Designing an antibody Fv against TB7.3

The site on the biotinylated protein TB7.3 of Mycobacterium tuberculosis posed a mixed chemical problem. Its strands and loops placed acidic side chains, which are costly to bury without polar partners, beside aliphatic ones, which favor being covered. All structures and outcomes described here were computed predictions, and none was tested in the laboratory.

Target sequence: AEDVRAEIVASVLEVVVNEGDQIDKGDVVVLLESMKMEIPVLAEAAGTVSKVAVSVGDVIQAGDLIAVIS

Starting Fv: VH: QVQLVQSGAEVKKPGASVKVSCKGSGYTFNNLSIHWVRQAPGQRLEWIGEIDPQNGETKYNQKFKGRVTLTVDISASTAYMELSSLRSEDTAVYYCARESKRGGTRAADIWGQGTLVTVSS VL: DVVMTQSPLSLPVTPGEPASISCRSSQSLLNSNGRNSLNWYLQKPGQSPQLLIYGASNRFSGVPDRFSGSGSGTDFTLKISRVEAEDVGVYYCMQKDYDSATFGQGTKVEIK

Computed backbone of the complex, before any changes:
């Protein structure tokens, strides 16, 4: 299982995954924006997306949960 | 703005080499692979290869293996494609493209503007 | 090698009418995860290709909903529900596996 968490303050540009999706290592989970820079957040392990904790337009903090992969 | 900006057009003689650059901006360059694709006049798109900027790992279309080298300069956010032993058949527009892997599907979501390489004797 | 075959290769259309493009692969593109490794691109005149559909049926961000993809395994279809002038160009299907990628021949869509 993997908790996907923000590493910096950012806004959510796009949520690429849905709950129930099968994903592979390296799949894009969300696109974040910080200081006009797009930051793709990638899955570090394969699995099923069991939770999506963010929505487009959210401003999130370092450590905030983005998604859970089981 | 996320973009890939490629180096300018090249005219080469048969037997020479060409090196095309592809500078990424507006995103974390290391995160996503870069693909190279070419299109000869009036022909379909043809995949050349890909490079993972994080570790430098490459894969090549077997048609080009031995003549193509893909590299990356992470500090400059720039990928390079070098094609050696050029022939007239290598005349084409060469594109770089960023891979976005979504739902296990690998797709090129951002493309450079293309670089015309003309090989003529 | 996976061979990708498109039909038709040329598709003149009247604005406002639907268009349909077929793509067939010589091998199944259905992965063990139930997903198809098939993408659609549009290359407008004088421009670089742009992504329309990934994974056979998923519309890429910003792509108008008049574009839709369907199919699985070896047979895939791109549909444009009402063609607009800006939709002219060459449409390519593309497969990507671990070692290679292959494009179809392209389907040139033009306004009559």
């Amino acid at each position: 299982a993997e908790d996907v968490r923000a590493e910096i303050v950012a806004s959510v540009l796009e949520v690429v995954v849905n709950e129930g999706d099968q994903i592979d290592k390296g799949d894009v989970v969300v696109l974040l924006e910080s200081m006009k820079m797009e930051i793709p957040v990638l899955a570090e392990a394969a699995g099923t997306v069991s939770k999506v904790a963010v929505s487009v337009g959210d401003v999130i903090q370092a450590g905030d949960l983005i998604a859970v992969i089981s | 703005q996320v973009q890939l900006v490629q180096s300018g057009a090249e005219v080469k003689k048969p037997g020479a080499s060409v090196k095309v650059s592809c500078k990424g901006s507006g995103y974390t360059f290391n995160n996503l692979s870069i693909h190279w694709v070419r299109q000869a006049p009036g022909q379909r798109l043809e995949w050349i290869g890909e490079i993972d900027p994080q570790n430098g790992e490459t894969k090549y279309n077997q048609k080009f293996k031995g003549r193509v080298t893909l590299t990356v300069d992470i500090s400059a956010s720039t990928a390079y494609m070098e094609l050696s032993s050029l022939r007239s058949e290598d005349t084409a527009v060469y594109y770089c493209a960023r891979e976005s892997k979504r739902g296990g599907t690998r797709a090129a979501d951002i493309w450079g503007q293309g670089t015309l390489v003309t090989v003529s004797s | 090698d996976v061979v990708m075959t498109q039909s038709p290769l040329s598709l003149p259309v009247t604005p406002g009418e639907p268009a349909s493009i077929s793509c067939r692969s010589s091998q199944s593109l259905l992965n063990s995860n139930g997903r198809n490794s098939l993408n659609w691109y549009l290359q407008k005149p004088g421009q670089s290709p742009q992504l329309l559909i990934y994974g056979a049926s998923n519309r890429f961000s910003g792509v108008p909903d008049r574009f839709s993809g369907s199919g699985s395994g070896t047979d895939f279809t791109l549909k444009i529900s009402r063609v607009e002038a800006e939709d002219v160009g060459v449409y390519y299907c593309m497969q990507k596996d671990y070692d290679s990628a292959t494009f179809g021949q392209g389907t040139k869509v033009e306004i009559k």

Numbering ran sequentially along each chain. Binder residues are marked VH or VL, and unmarked residues belong to the target. Each design was made from, and compared with, the best design so far.

1. VH T28P changed a CDR-H1 threonine that lay against target I39 and shared a backbone hydrogen bond with E38. The design was superior to the start by the score, and the mutation was kept. Proline, which has no amide hydrogen, gave up that bond but packed against both M37 and I39. Also lost were the VH Y27 contact and VH R98 salt bridge with E38, and the VH N31 bond to the P40 backbone. The ring's fit or rigidity presumably outweighed these losses.

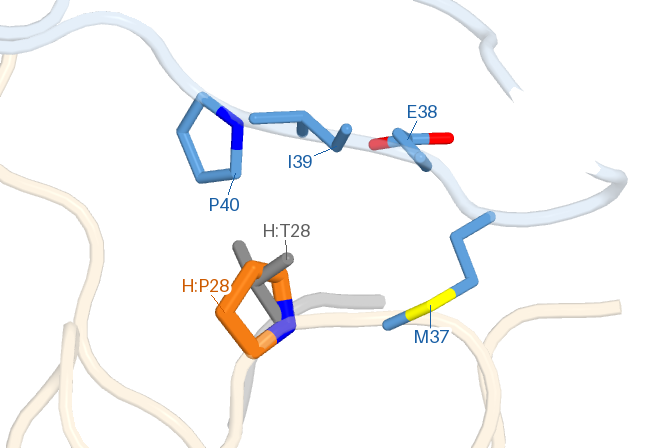
VH T28P is shown with the old side chain in gray, the new one in orange, and target M37, E38, I39 and P40 in blue. Only one of the repeated predictions is pictured each time, with dashes for its possible hydrogen bonds; some don't hold up in repeat predictions, and the text doesn't count them.

2. The next design combined VH G103Y + VL R35H. The CDR-H3 glycine had bonded to target D27 through its backbone, while the CDR-L1 arginine had rested on Q22, bonded to its backbone and formed a salt bridge with D24. By the score, the pair was far inferior. No reliable binding pose emerged, so neither added bulk nor lost charge could be singled out as the cause.

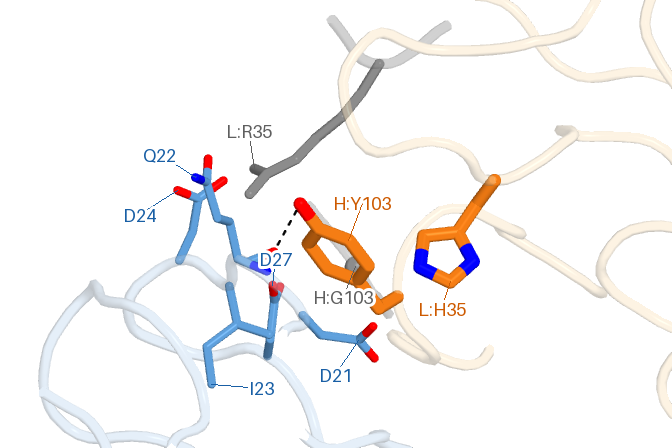
VH G103Y + VL R35H is shown with target Q22, D24 and D27.

3. VH G104E + VL R35T replaced the same arginine, partner to Q22 and D24, and the next CDR-H3 glycine, whose backbone also bonded to D27. This design was far inferior and could not be placed on the target with confidence. A glutamate near two aspartates may have been repelled, although losing the arginine could have sufficed.

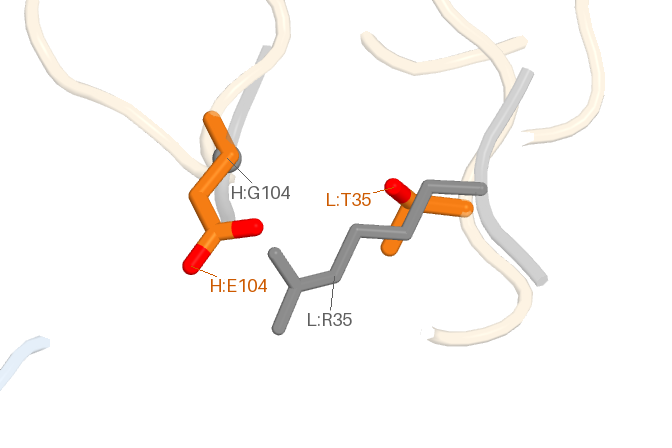
VH G104E + VL R35T is shown with the earlier binder superimposed.

4. In VH P28E + VH N31V + VL R35Q, the outgoing residues were the proline on M37 and I39, a CDR-H1 asparagine that grazed P40 and L42, and the arginine at Q22 and D24. The result was inferior by the score. VH E28 restored the backbone bond to E38, VH Y27 and VH R98 regained E38, and VH V31 covered P40. VL Q35 kept the Q22 bond but not the salt bridge, and VH G103 lost its bond to D27. Those losses, or that of the proline, probably outweighed the gains.

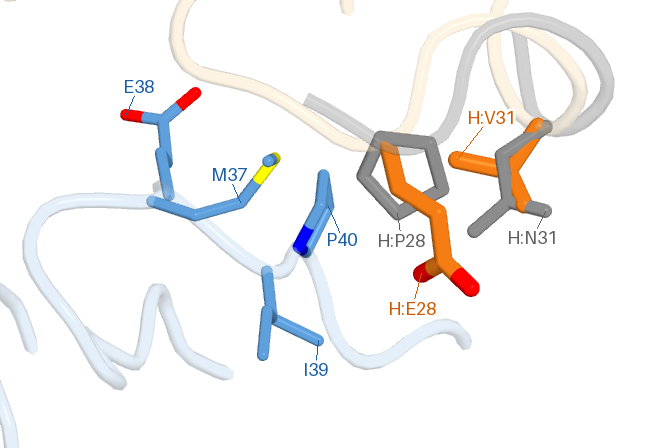
VH P28E + VH N31V is shown with target M37, E38, I39 and P40.

5. VH G26H + VH Y27R + VL R35Y altered a CDR-H1 glycine paired backbone to backbone with E38, a tyrosine that brushed M37 and E38, and again the arginine at Q22 and D24. The combination proved far inferior. Its pose was too uncertain for contacts to explain why.

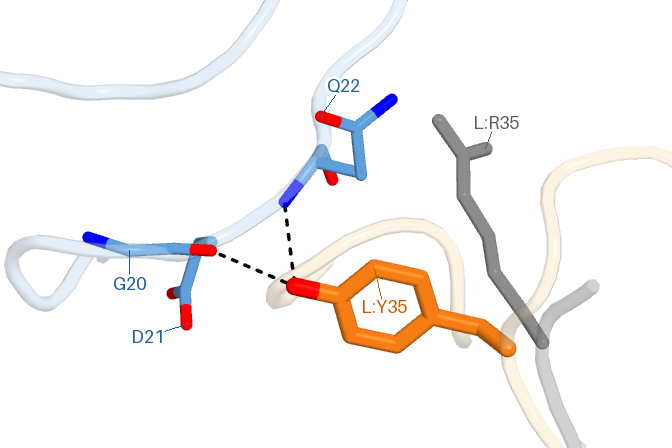
VL R35Y is shown near target G20, D21 and Q22, with the earlier binder superimposed.

6. VH R102K + VL N33G + VL R35L came next. In CDR-H3, VH R102 had formed a salt bridge with E14 and leaned on V16; in CDR-L1, VL N33 had skimmed D24, and VL R35 had held Q22 and D24. The design was far inferior by the score, with no dependable pose. Lysine preserved the charge but may have lacked arginine's reach, a possibility confounded by the VL mutations.

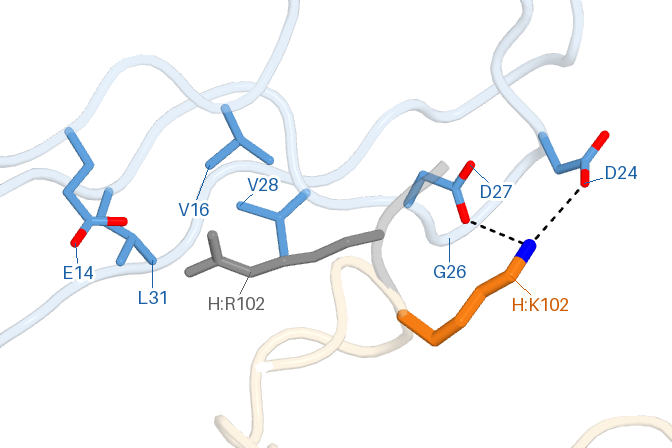
VH R102K is shown with target E14, V16, D27 and V28.

7. VH P28I alone exchanged the proline that covered M37 and I39. Isoleucine was far inferior. It made only glancing contact with M37, E38 and I39, although VH Y27 and VH R98 recovered their contacts with E38. The position therefore seemed to reward proline's shape or backbone restraint more than hydrophobicity as such.

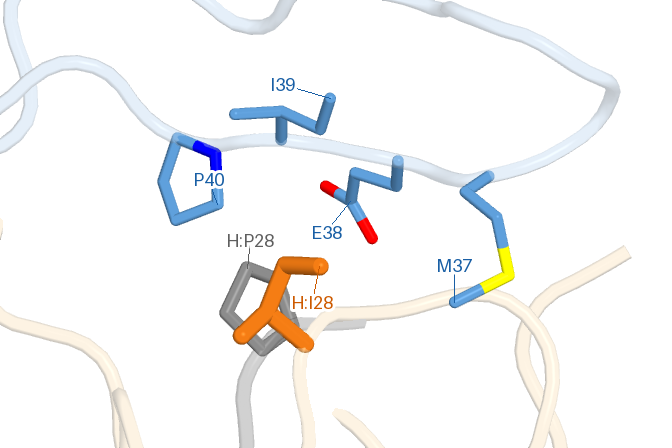
VH P28I is shown with target M37, E38, I39 and P40.

8. VH N31I + VH Q54E + VH G104S changed the asparagine at the edge of P40 and L42, a CDR-H2 glutamine with no lasting contact, and a glycine bonded to D27. Superior by the score, this design carried all three mutations forward. VH I31 packed against P40, while VH E54 found no partner. VH S104 kept the backbone bond to D27 and added packing and a hydrogen bond with D24. VH K101 gained a salt bridge to D24, though VH G103 lost its D27 bond. Matching a hydrocarbon to proline and a hydroxyl to aspartate plausibly helped, but neither effect was isolated.

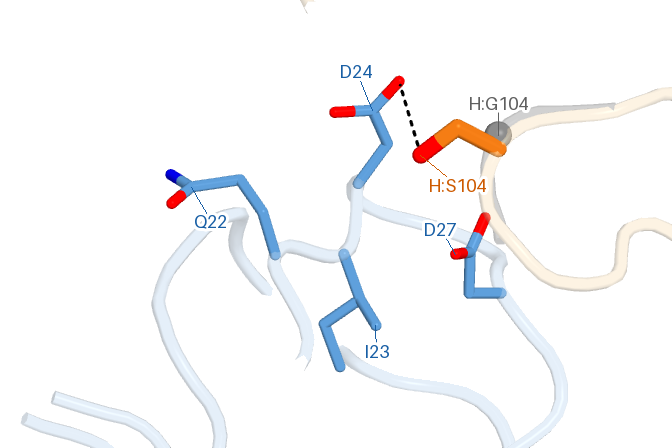
VH G104S is shown with target Q22, I23, D24 and D27.

9. VH L32Y replaced a CDR-H1 leucine that sat against target L42. This single mutation made the design far inferior by the score. No trustworthy pose remained, perhaps because the larger, more polar ring did not fit where leucine had.

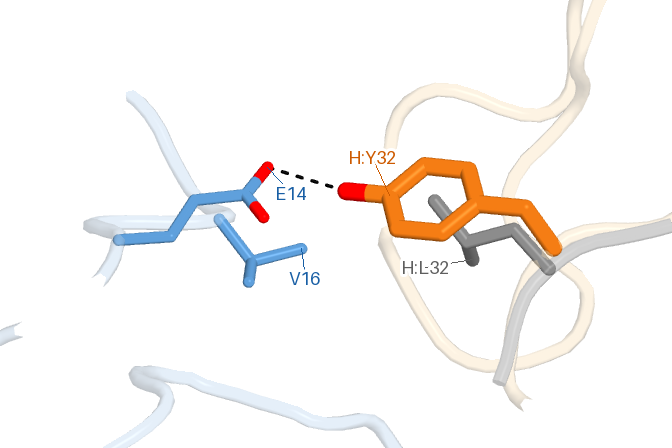
VH L32Y is shown with target E14 and V16, with the earlier binder superimposed.

10. VH S100M + VH R106Y + VH A108L changed three CDR-H3 residues, of which only the serine had reached the target, lightly, at V28. The design was slightly inferior and was set aside. VH M100 covered target V28, L31 and P40, while the other two made no stable contact. VH Y27 met E38, VH K101 formed a salt bridge with D27, and VL N33 met Q22, but VL R35 lost its Q22 bond. That loss, or an altered loop shape, may have offset the new packing.

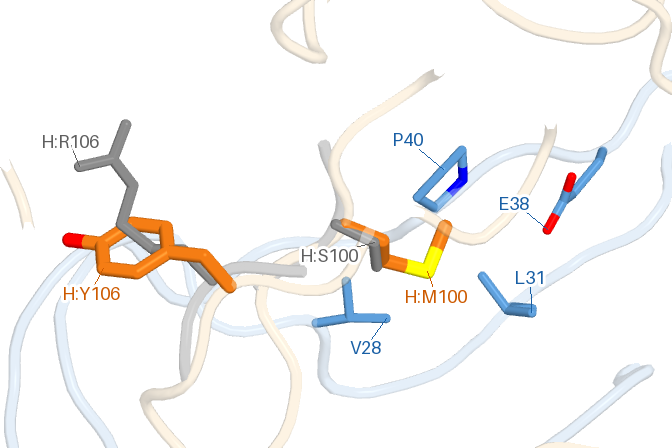
VH S100M + VH R106Y is shown with target V28, L31, E38 and P40.

11. VH N55D + VH S104G + VL Y98E removed the serine that engaged D24 and D27, and put acids at CDR-H2 and CDR-L3 positions that lacked regular contacts. By the score, it was inferior. Glycine retained only the backbone bond to D27, and the acids found no partners. The VH K101 bridge to D24 and the VL R35 bond to Q22 disappeared, apparently uncompensated by new bonds from VH G103 to D27 and VL N33 to D24. Added negative charge may also have counted against it.

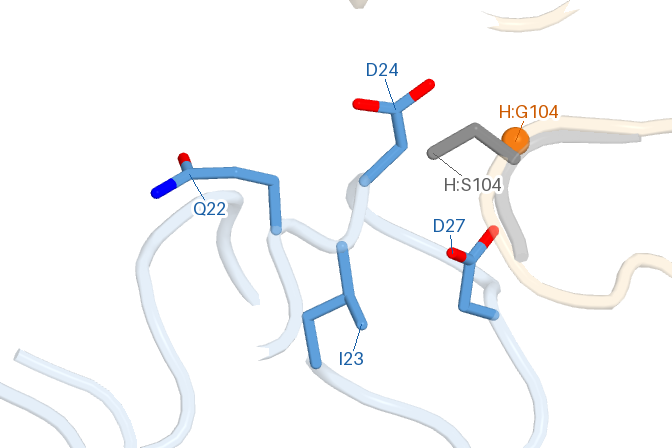
VH S104G is shown with target Q22, I23, D24 and D27.

12. VH P28V + VL R35T + VL S61K replaced the proline on M37 and I39, the arginine bonded to Q22, and a CDR-L2 serine that just reached E14. The outcome was far inferior. Valine restored the E38 backbone bond, VH Y27 touched E38, and lysine lay on E14 and bonded to the L13 backbone. However, VL T35 held nothing, and VH K101 lost its contacts with D24, K25 and G26. Loosening that loop while giving up the proline was a likely explanation.

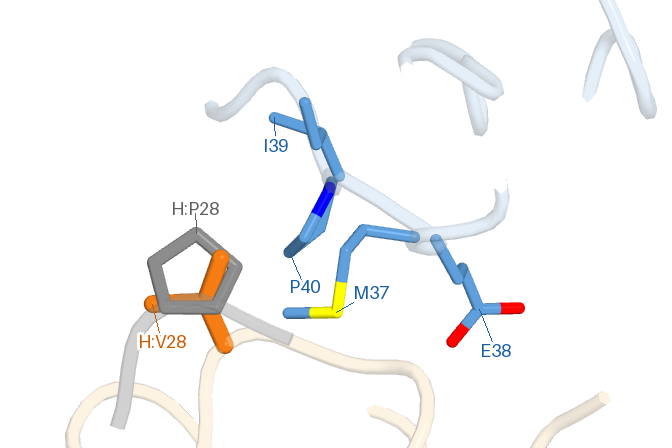
VH P28V is shown with target M37, E38, I39 and P40.

13. VH S100M + VH A107L + VL N31L changed the serine near V28 and two residues, in CDR-H3 and CDR-L1, without persistent contacts. The design was slightly superior by the score and became the best design so far. Methionine packed against V28, neither leucine engaged the target, and VL S61 gained a hydrogen bond to E14. Since VH S100M had also appeared in the slightly inferior design 10, its companions probably tipped the balance.

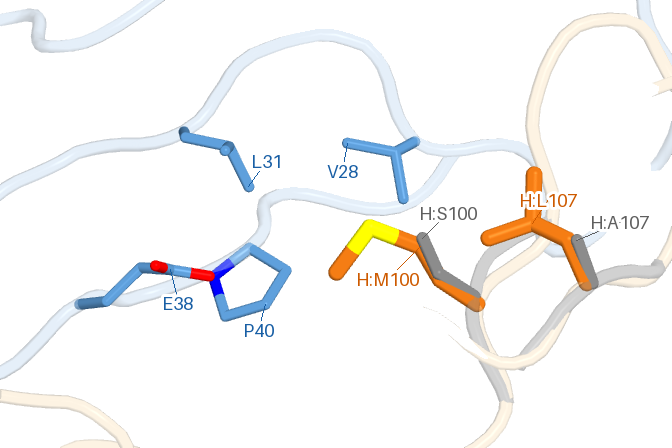
VH S100M + VH A107L is shown with target V28, L31, E38 and P40.

14. VH M100I + VH K101H + VH R102W rewrote the middle of CDR-H3. Methionine had touched V28, lysine had lain along G26 and D27 and bonded to the K25 and V28 backbones, and arginine had held E14 and V16. This design was far inferior. In a different pose, isoleucine met V28 and L42, histidine bonded to G26, D27 and V28, and tryptophan covered target V16, V28 and L31. The new contacts apparently could not replace two positive charges, and the E14 salt bridge, on an acidic surface.

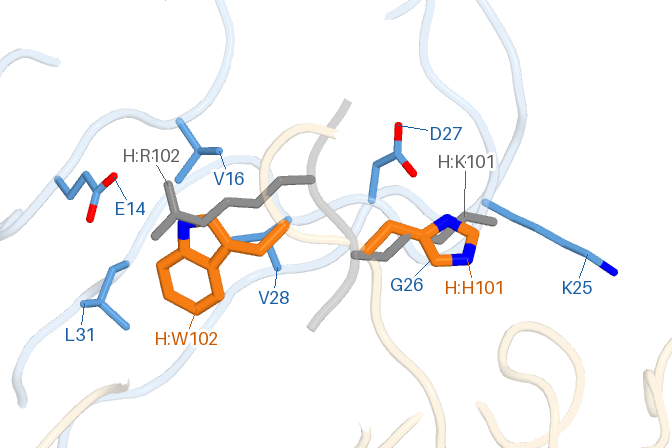
VH K101H + VH R102W is shown with target E14, V16, G26, D27, V28 and L31.

15. VH G103N + VL N33K replaced residues in faint contact with D27 and D24, respectively. The pair was superior by the score, and both mutations were retained. VH N103 still only grazed D27, whereas VL K33 packed against Q22. That packing, or extra positive charge near the aspartates, may have helped, although the asparagine could also have shaped its loop.

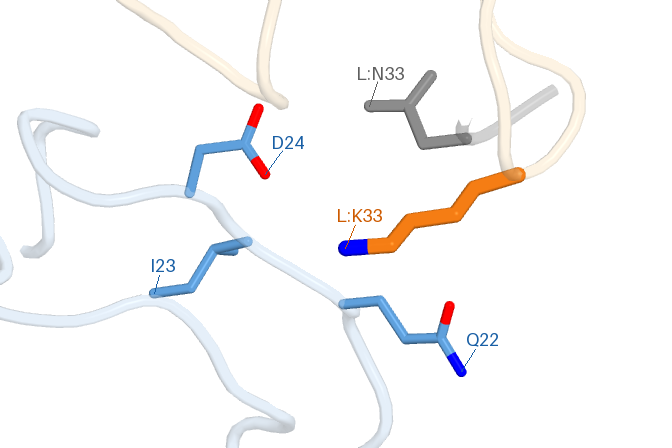
VL N33K is shown with target Q22, I23 and D24.

Design 15 was the best overall, far superior to the start by the score, and its interface was predicted with confidence. It carried T28P + N31I + Q54E + S100M + G103N + G104S + A107L in VH and N31L + N33K in VL.

Final Fv: VH: QVQLVQSGAEVKKPGASVKVSCKGSGYPFNILSIHWVRQAPGQRLEWIGEIDPENGETKYNQKFKGRVTLTVDISASTAYMELSSLRSEDTAVYYCAREMKRNSTRLADIWGQGTLVTVSS VL: DVVMTQSPLSLPVTPGEPASISCRSSQSLLLSKGRNSLNWYLQKPGQSPQLLIYGASNRFSGVPDRFSGSGSGTDFTLKISRVEAEDVGVYYCMQKDYDSATFGQGTKVEIK

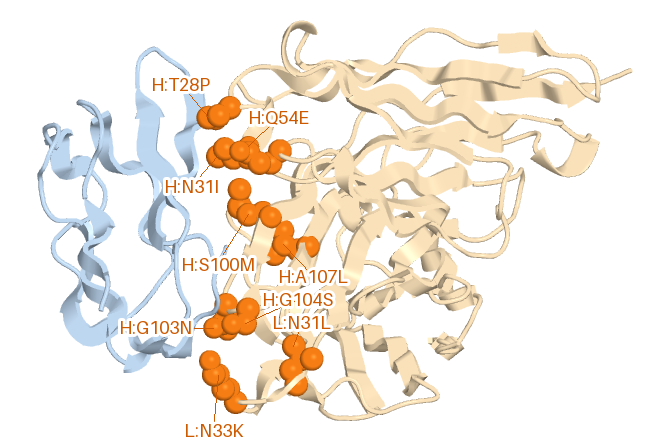
The final complex is shown with the target in pale blue, the binder in pale orange, and side chains that differ from the start as orange spheres.

The predictions favored nonpolar side chains over the target's hydrophobic patches: VH P28 on I39, VH I31 on P40, and VH M100 on target V28, L31 and P40, with leucine retained at VH 32. Target E38 was held by the VH G26 backbone, a VH R98 salt bridge and packing from VH V2. Around the other acids they favored cations and hydrogen bond donors: VH K101 at D24 and the adjoining backbone, VH R102 at E14, and VH S104 at D24 and D27, with VL K33 and VL R35 at neighboring Q22.

The clearest things to avoid, each tested alone, were isoleucine at VH 28 and tyrosine at VH 32. On the weaker evidence of combined mutations, the predictions also disfavored an acid at VH 104 and every tested replacement of VH K101, VH R102 or VL R35.